# Tuning a minibinder against a GyrI-like protein

The target is a GyrI-like domain-containing protein from Chitinibacter: MKVTVQQLPPTRVAYLHQVGPYDDSIGRLWQQFMGQLQALQLPFLQHFGISYDNPLQTPPEQCRYATATEVGADFVASGEMQTMEMPGGLYACAEFTGLPDDCRAVWQNLLTEWLPNSDYVFDCERAGFEHYLPTDCFDQQTGAFSCRLCAPVKVRQ

The starting design is a 64-residue minibinder: MFENIKELFRKAVEKGDSLGVMAILFYVYSLIYRASQSGSSDVEDFKELLEELFEIYDEIEEEQ

Backbone model:
């Protein structure tokens, strides 16, 4: 697993969000989001899947998730879509290529194996995210895809 | 055309695999964007594919 610690800039995004269990309803949220992106003909700069809560510590009905895309300073959201600034700072970013089921294992390794053996600790004031770029790969035969799995971190005291 | 992608998407929706759903939607959106940037006539095929994926999603949800 290749992990790099990167200083990322803050990013202005347009997003939809939900509160509730991290379950198959997230797929519906993404479908709704993609429909809005296509209707608005937004460019594909960066996309994010943002998880704000730890489901082991937060009741399922209170878990928060957002689907987000980078937008320019001139973008004005309407309807259910909102804008926010994703915080910049240090992130431990794992390069991922594989099937959806493999992605969970990479997240677990990053948080439970890599991070404890590093000079960093998880920053609970920010959210982790999957990071998608237009240059990411997708295998039409198998469904394998690529992204970055980014955990917010700070230097261990 | 795109029958493999549609089948992968159908399976992801049926088993509630949100990450699989999202990965396919991002990929198709990237195809639309790149075709649009290059002026390729393929852009309309990719837009149609995205709409077909939305229809697949709706159909499966109505059955559940």
């Amino acid at each position: 697993m290749k992990v790099t610690v990167q200083q990322l800039p803050p990013t202005r995004v347009a997003y939809l969000h939900q509160v509730g269990p991290y379950d198959d309803s997230i797929g519906r949220l993404w479908q709704q989001f993609m429909g809005q992106l296509q209707a608005l003909q937004l460019p594909f700069l960066q996309h994010f899947g943002i998880s704000y809560d730890n489901p082991l510590q937060t009741p399922p009905e209170q878990c928060r998730y957002a689907t987000a895309t980078e937008v320019g300073a001139d973008f004005v959201a309407s309807g259910e879509m909102q804008t926010m600034e994703m915080p910049g700072g240090l992130y431990a970013c794992a390069e991922f290529t594989g099937l959806p089921d493999d992605c969970r294992a990479v997240w677990q390794n990053l948080l439970t194996e890599w991070l404890p053996n590093s000079d960093y600790v998880f920053d609970c004031e920010r959210a982790g995210f999957e990071h998608y770029l237009p240059t990411d790969c997708f295998d039409q035969q198998t469904g394998a895809f690529s992204c970055r799995l980014c955990a917010p971190v700070k230097v261990r005291q | 055309m795109f029958e493999n992608i549609k089948e992968l998407f159908r399976k992801a929706v049926e088993k509630g695999d949100s990450l699989g759903v999202m990965a396919i939607l991002f990929y198709v959106y990237s195809l639309i964007y790149r075709a649009s940037q290059s002026g390729s006539s393929d852009v309309e095929d990719f837009k149609e594919l995205l709409e077909e994926l939305f229809e697949i999603y709706d159909e499966i949800e109505e059955e559940q």

The site combines a hydrophobic surface, including target W30, M34, F44, Y132, F138 and F145, with polar residues such as R28, Q38, E130 and Q140. The binder's second helix makes most of the contacts, supported by the first and third.

Every gain, loss or unchanged result below is a computational estimate, as is every structure. Each trial mutates the parent sequence, the best design so far, and its mutations carry forward only if they improve on it.

Trial 1. Y29F with K47E is expected to reduce affinity. On binder helix 2, F29 still lies against target M34, L37, Q38 and F44, but it loses contact with H47 and lacks the hydroxyl that bonded to the L37 and L42 backbone. That loss probably outweighs a new hydrogen bond from E47, on helix 3, to target Q38.

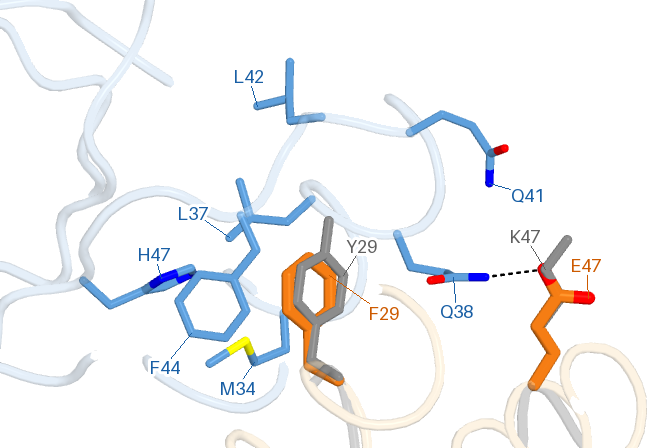
Y29F and K47E near target L37, Q38 and L42, with old side chains gray, new ones orange and target residues blue. Dashes in these pictures mark polar contacts in a single prediction; the text counts only contacts that most of the models share.

Trial 2. With F54S and E61Y, both on helix 3, computed binding drops sharply. Serine hydrogen-bonds to target Q31 but cannot cover Q31, M34 and G35 as the ring did. Binder Y61 gives up the salt bridge to target R28 and finds no lasting contact. Either loss could matter.

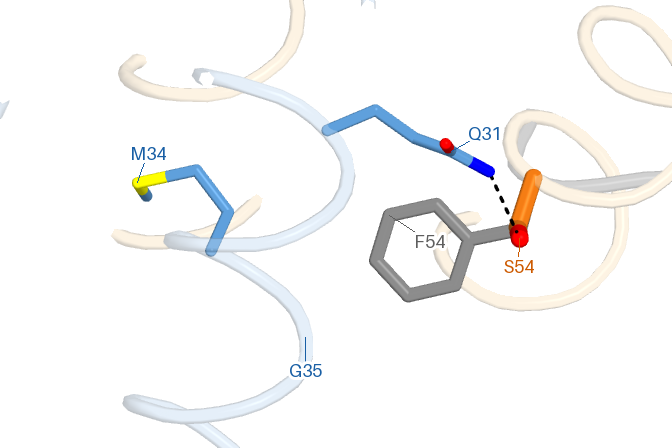
F54S beside target Q31, M34 and G35.

Trial 3. The M22L and I32F variant is expected to be a much weaker binder. Both helix 2 positions keep their partners: target W30 and Y132 for L22, and target Q38 for F32. The contacts do not explain the drop, though the new shapes may fit less well.

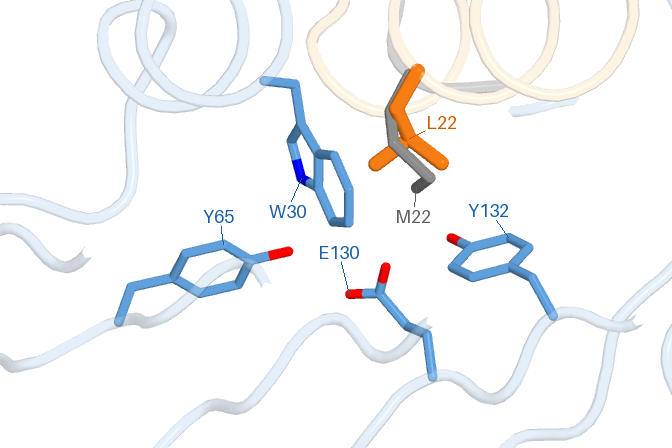
M22L among target W30, Y65, E130 and Y132.

Trial 4. I24F with I32N underperforms badly in silico. Binder F24 retains target F138 and reaches G143, while the polar N32 only grazes target Q38. Elsewhere, binder L19 and L25 part from target F145 and W30, and binder Y27 loses its hydrogen bond to Q140, suggesting that helix 2 sits less snugly.

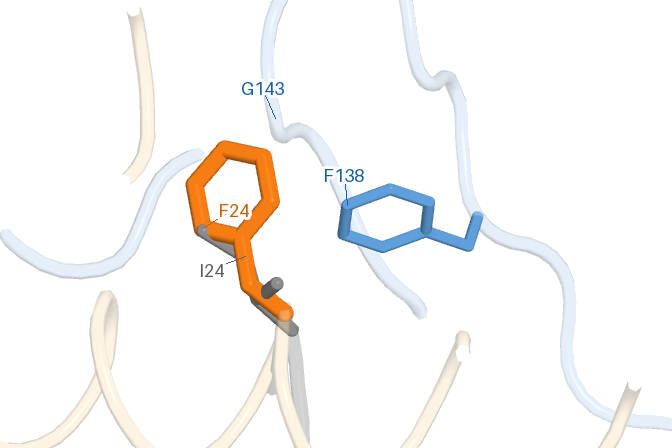
I24F next to target F138 and G143.

Trial 5. E51N leaves computed binding about the same. Neither side chain at this helix 3 position steadily touches the target, which likely explains why removing the charge matters so little.

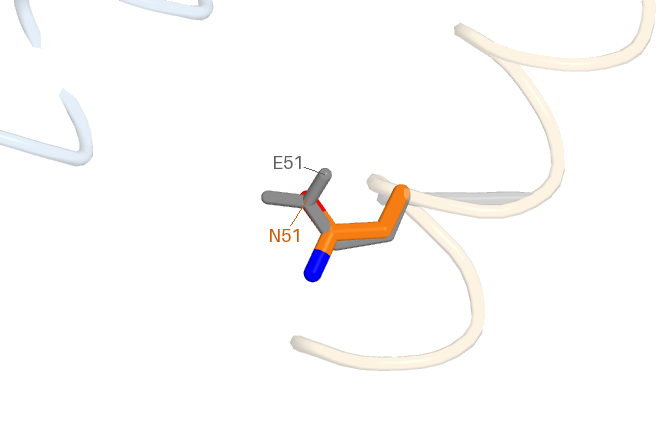
E51N, with no target residue near enough to draw.

Trial 6. Y33W with Y57A is expected to have little effect on affinity. Binder W33 rests on target P43 and F44, as tyrosine did. On helix 3, A57 surrenders most of the ring's contact with target G27, R28 and Q31, while binder K47 settles against Q38. The changes may offset each other, or Y57 may contribute less than its contacts suggest.

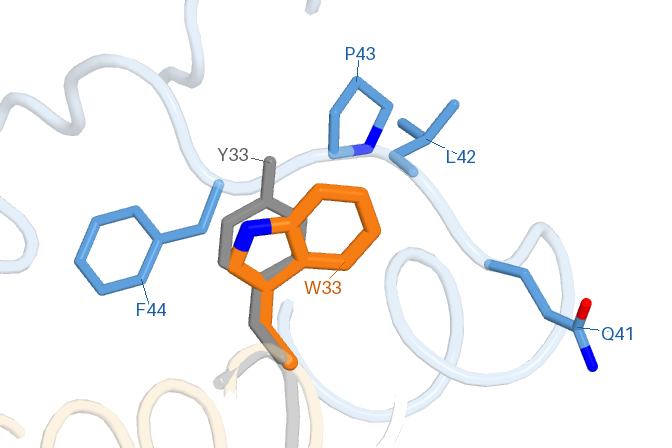
Y33W alongside target P43 and F44.

Trial 7. Computed binding goes down with K47I and L50D. Binder K47 only brushed the target, so the likelier cause is trading L50, which lay against target Q38, for a short, charged side chain that hardly reaches it. Binder Y29 also loses its hydrogen bond to the target L37 backbone.

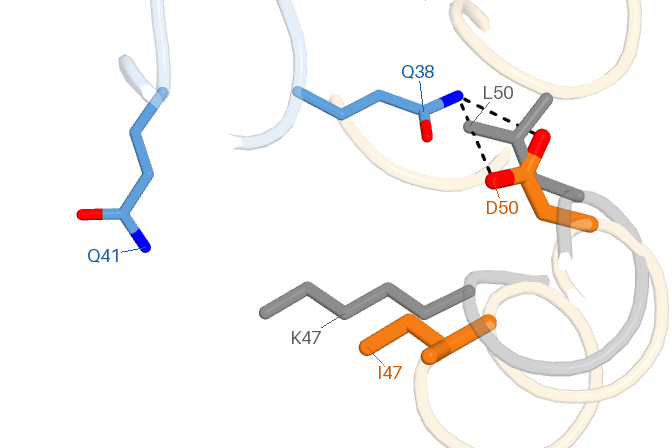
L50D and K47I near target Q38 and Q41.

Trial 8. S18R with Y33L is expected to reduce affinity greatly. No reliable bound structure emerges, so the new contacts are unknown. In the parent sequence, S18 nestles against target I26 and hydrogen-bonds to the D23 and G27 backbone. Arginine may be too large there, although Y33L could contribute.

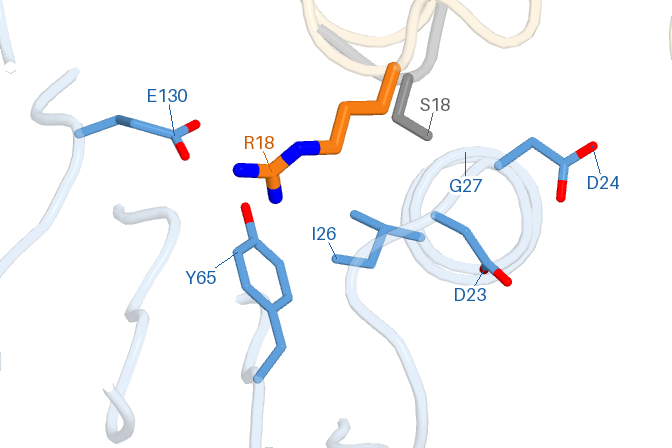
S18R with target D23, I26 and G27.

Trial 9. Y33Q with K47T outperforms the parent sequence in silico and replaces it. Binder Q33 keeps contact with target P43 and F44, so a ring seems unnecessary, and T47 only skims target Q38. A salt bridge appears between binder D17 and target R104, but nothing at the mutated positions clearly explains the gain.

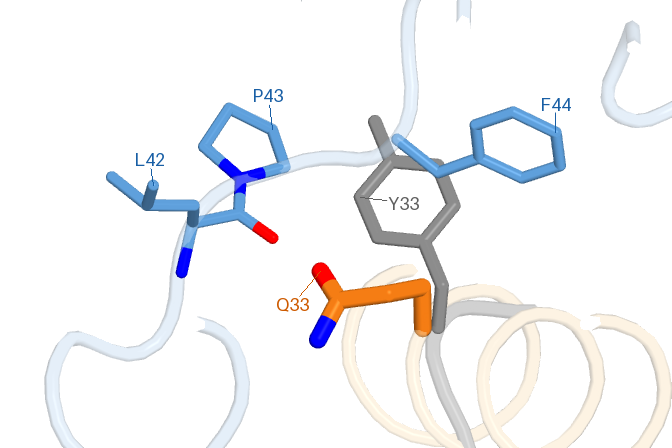
Y33Q beside target L42, P43 and F44.

Trial 10. L19Y with L50Q is expected to enhance affinity, and both mutations are kept. Early in helix 2, Y19 preserves leucine's contacts with target P100, C103 and F145 and adds a hydrogen bond to E130, a plausible source of the gain. Binder Q50 stays against target Q38, unlike the shorter aspartate, and binder Q33 now bonds to the target F44 backbone.

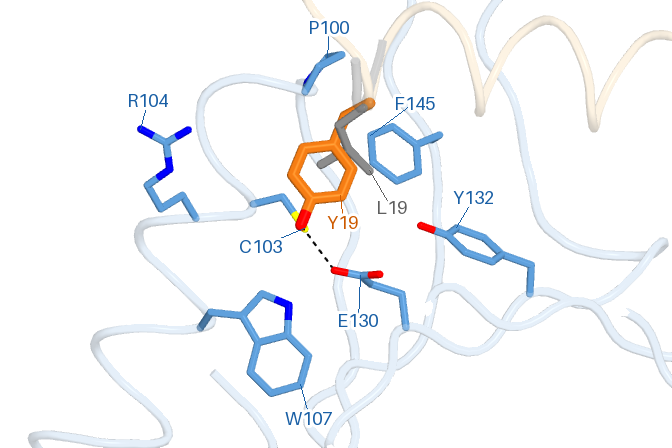
L19Y among target P100, C103, E130 and F145.

Trial 11. V21N and E61L together are expected to give a weaker binder. The polar N21 loses most of valine's contact with target G27. Binder L61 touches target R28 but cannot pair with its charge, and binder D58 loses its salt bridge there too. A new one between binder K15 and target D101 apparently does not compensate.

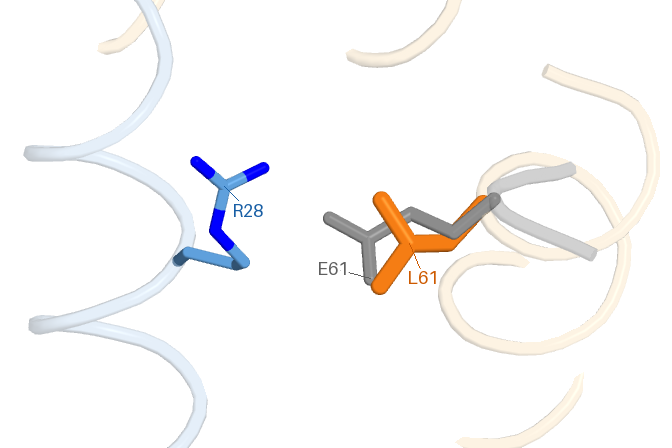
E61L next to target R28.

Trial 12. L8I with A23M roughly matches the parent sequence in silico. On helix 1, position 8 shifts from target T142 to Q140. The longer M23 adds target Y132 to alanine's partners, F138 and F145, but binder S30 and F54 lose touch with target F44 and M34, perhaps cancelling any benefit.

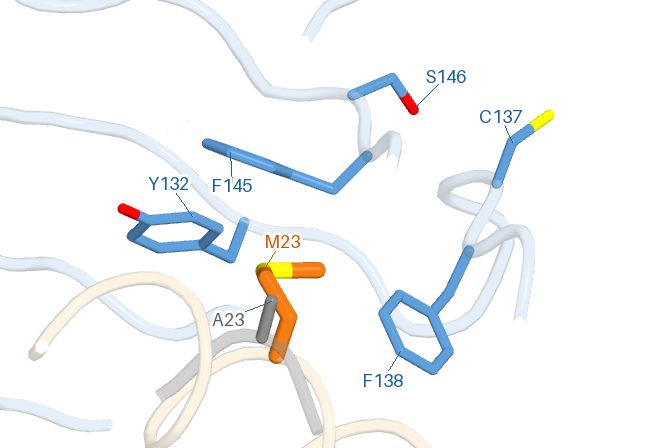
A23M near target Y132, F138 and F145.

Trial 13. Y27T with E61Q sends computed binding steeply down. Binder T27 still meets target F138 but no longer reaches Q140, while the neutral Q61 touches target R28 without a salt bridge. Losing both ring and charge probably explains the fall, though their shares cannot be separated.

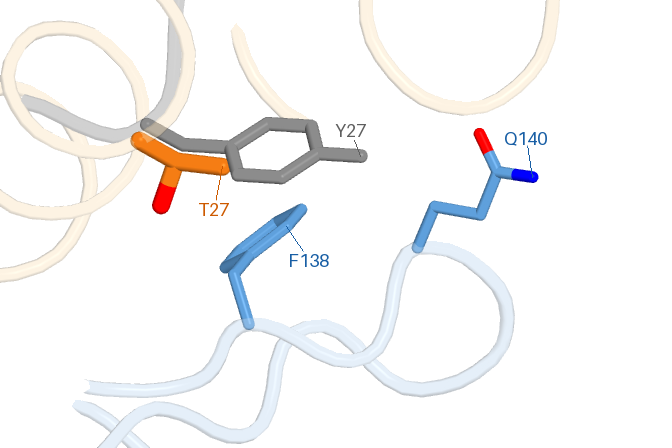
Y27T with target F138 and Q140.

Trial 14. F26Y with Y27F leaves expected affinity essentially unchanged. Binder Y26 leaves target W30 but gains F44 and a hydrogen bond to the L133 backbone, possibly offsetting the backbone bonds that binder Y29 loses. Binder F27 covers target F138 and Q140 without a hydrogen bond, hinting that the ring matters more here than the hydroxyl.

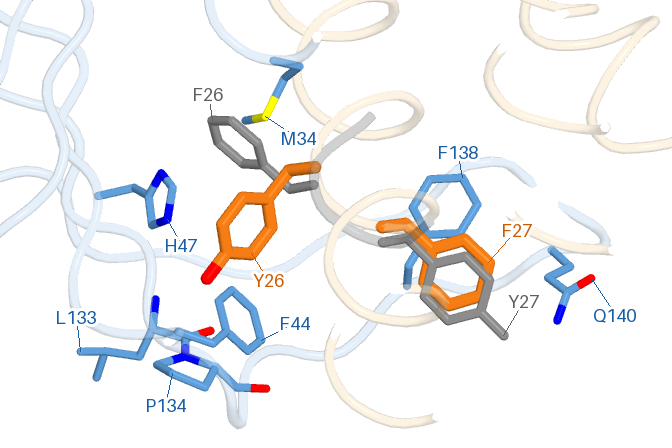
F26Y and Y27F among target F44, L133, F138 and Q140.

Trial 15. With F26I alone, computed binding goes up, and the mutation joins the parent sequence. In the middle of helix 2, isoleucine keeps target W30 and Y132 while exchanging M34 and H47 for F44. A compact, branched side chain seems to suit this aromatic surface better than another ring, even though binder Q33 loses its P43 contact and backbone hydrogen bond.

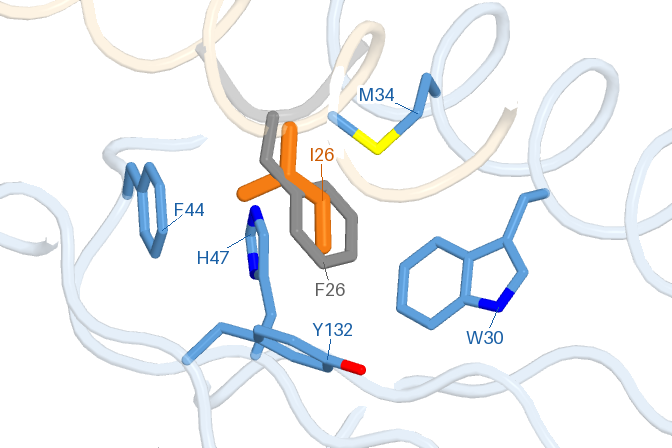
F26I surrounded by target W30, M34, F44, H47 and Y132.

Trial 16. Y29I is expected to make a far weaker binder. Isoleucine retains target M34, L37 and F44 but loses Q38 and the hydrogen bonds to the L37 and L42 backbone. Binder I32 also slips off Q38. Hydrophobic contact alone appears unable to replace tyrosine's reach and hydroxyl, consistent with trial 1.

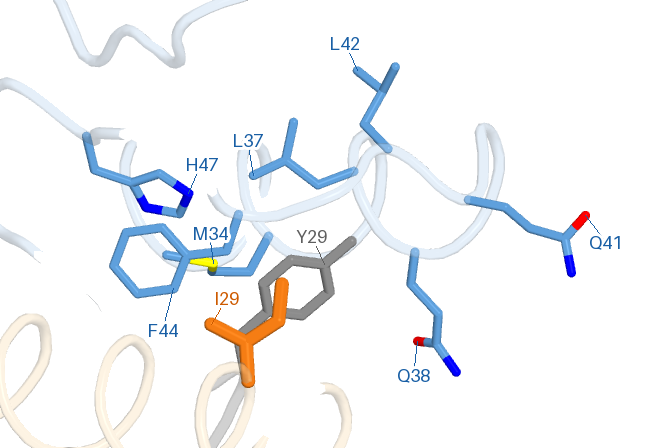
Y29I near target M34, L37, Q38, L42 and F44.

The best design comes from trial 15 and far outperforms the start in silico, carrying L19Y, F26I, Y33Q, K47T and L50Q: MFENIKELFRKAVEKGDSYGVMAILIYVYSLIQRASQSGSSDVEDFTELQEELFEIYDEIEEEQ

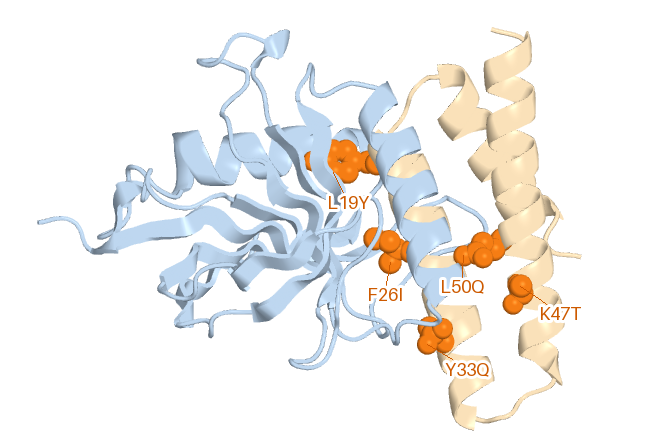
The final complex, with the target pale blue, the binder pale orange and side chains that differ from the start as orange spheres.

For this target, the predictions favor a largely hydrophobic second helix with well-placed hydrogen bonds. The clearest evidence, from single mutations, supports isoleucine at binder position 26, against target W30, F44 and Y132, and tyrosine at 29, reaching the target backbone.

Paired mutations point more tentatively to tyrosine at binder position 19 for target E130, a small residue at 18, rings at 27 and 54, glutamine at 33 and 50, and glutamate at 61 for target R28. The predictions also favor retaining binder V21, M22, I24 and I32, while positions 51 and 57 look tolerant. They argue against crowding position 18, shrinking the rings at 27, 29 or 54, putting aspartate at 50, or removing the negative charge at 61.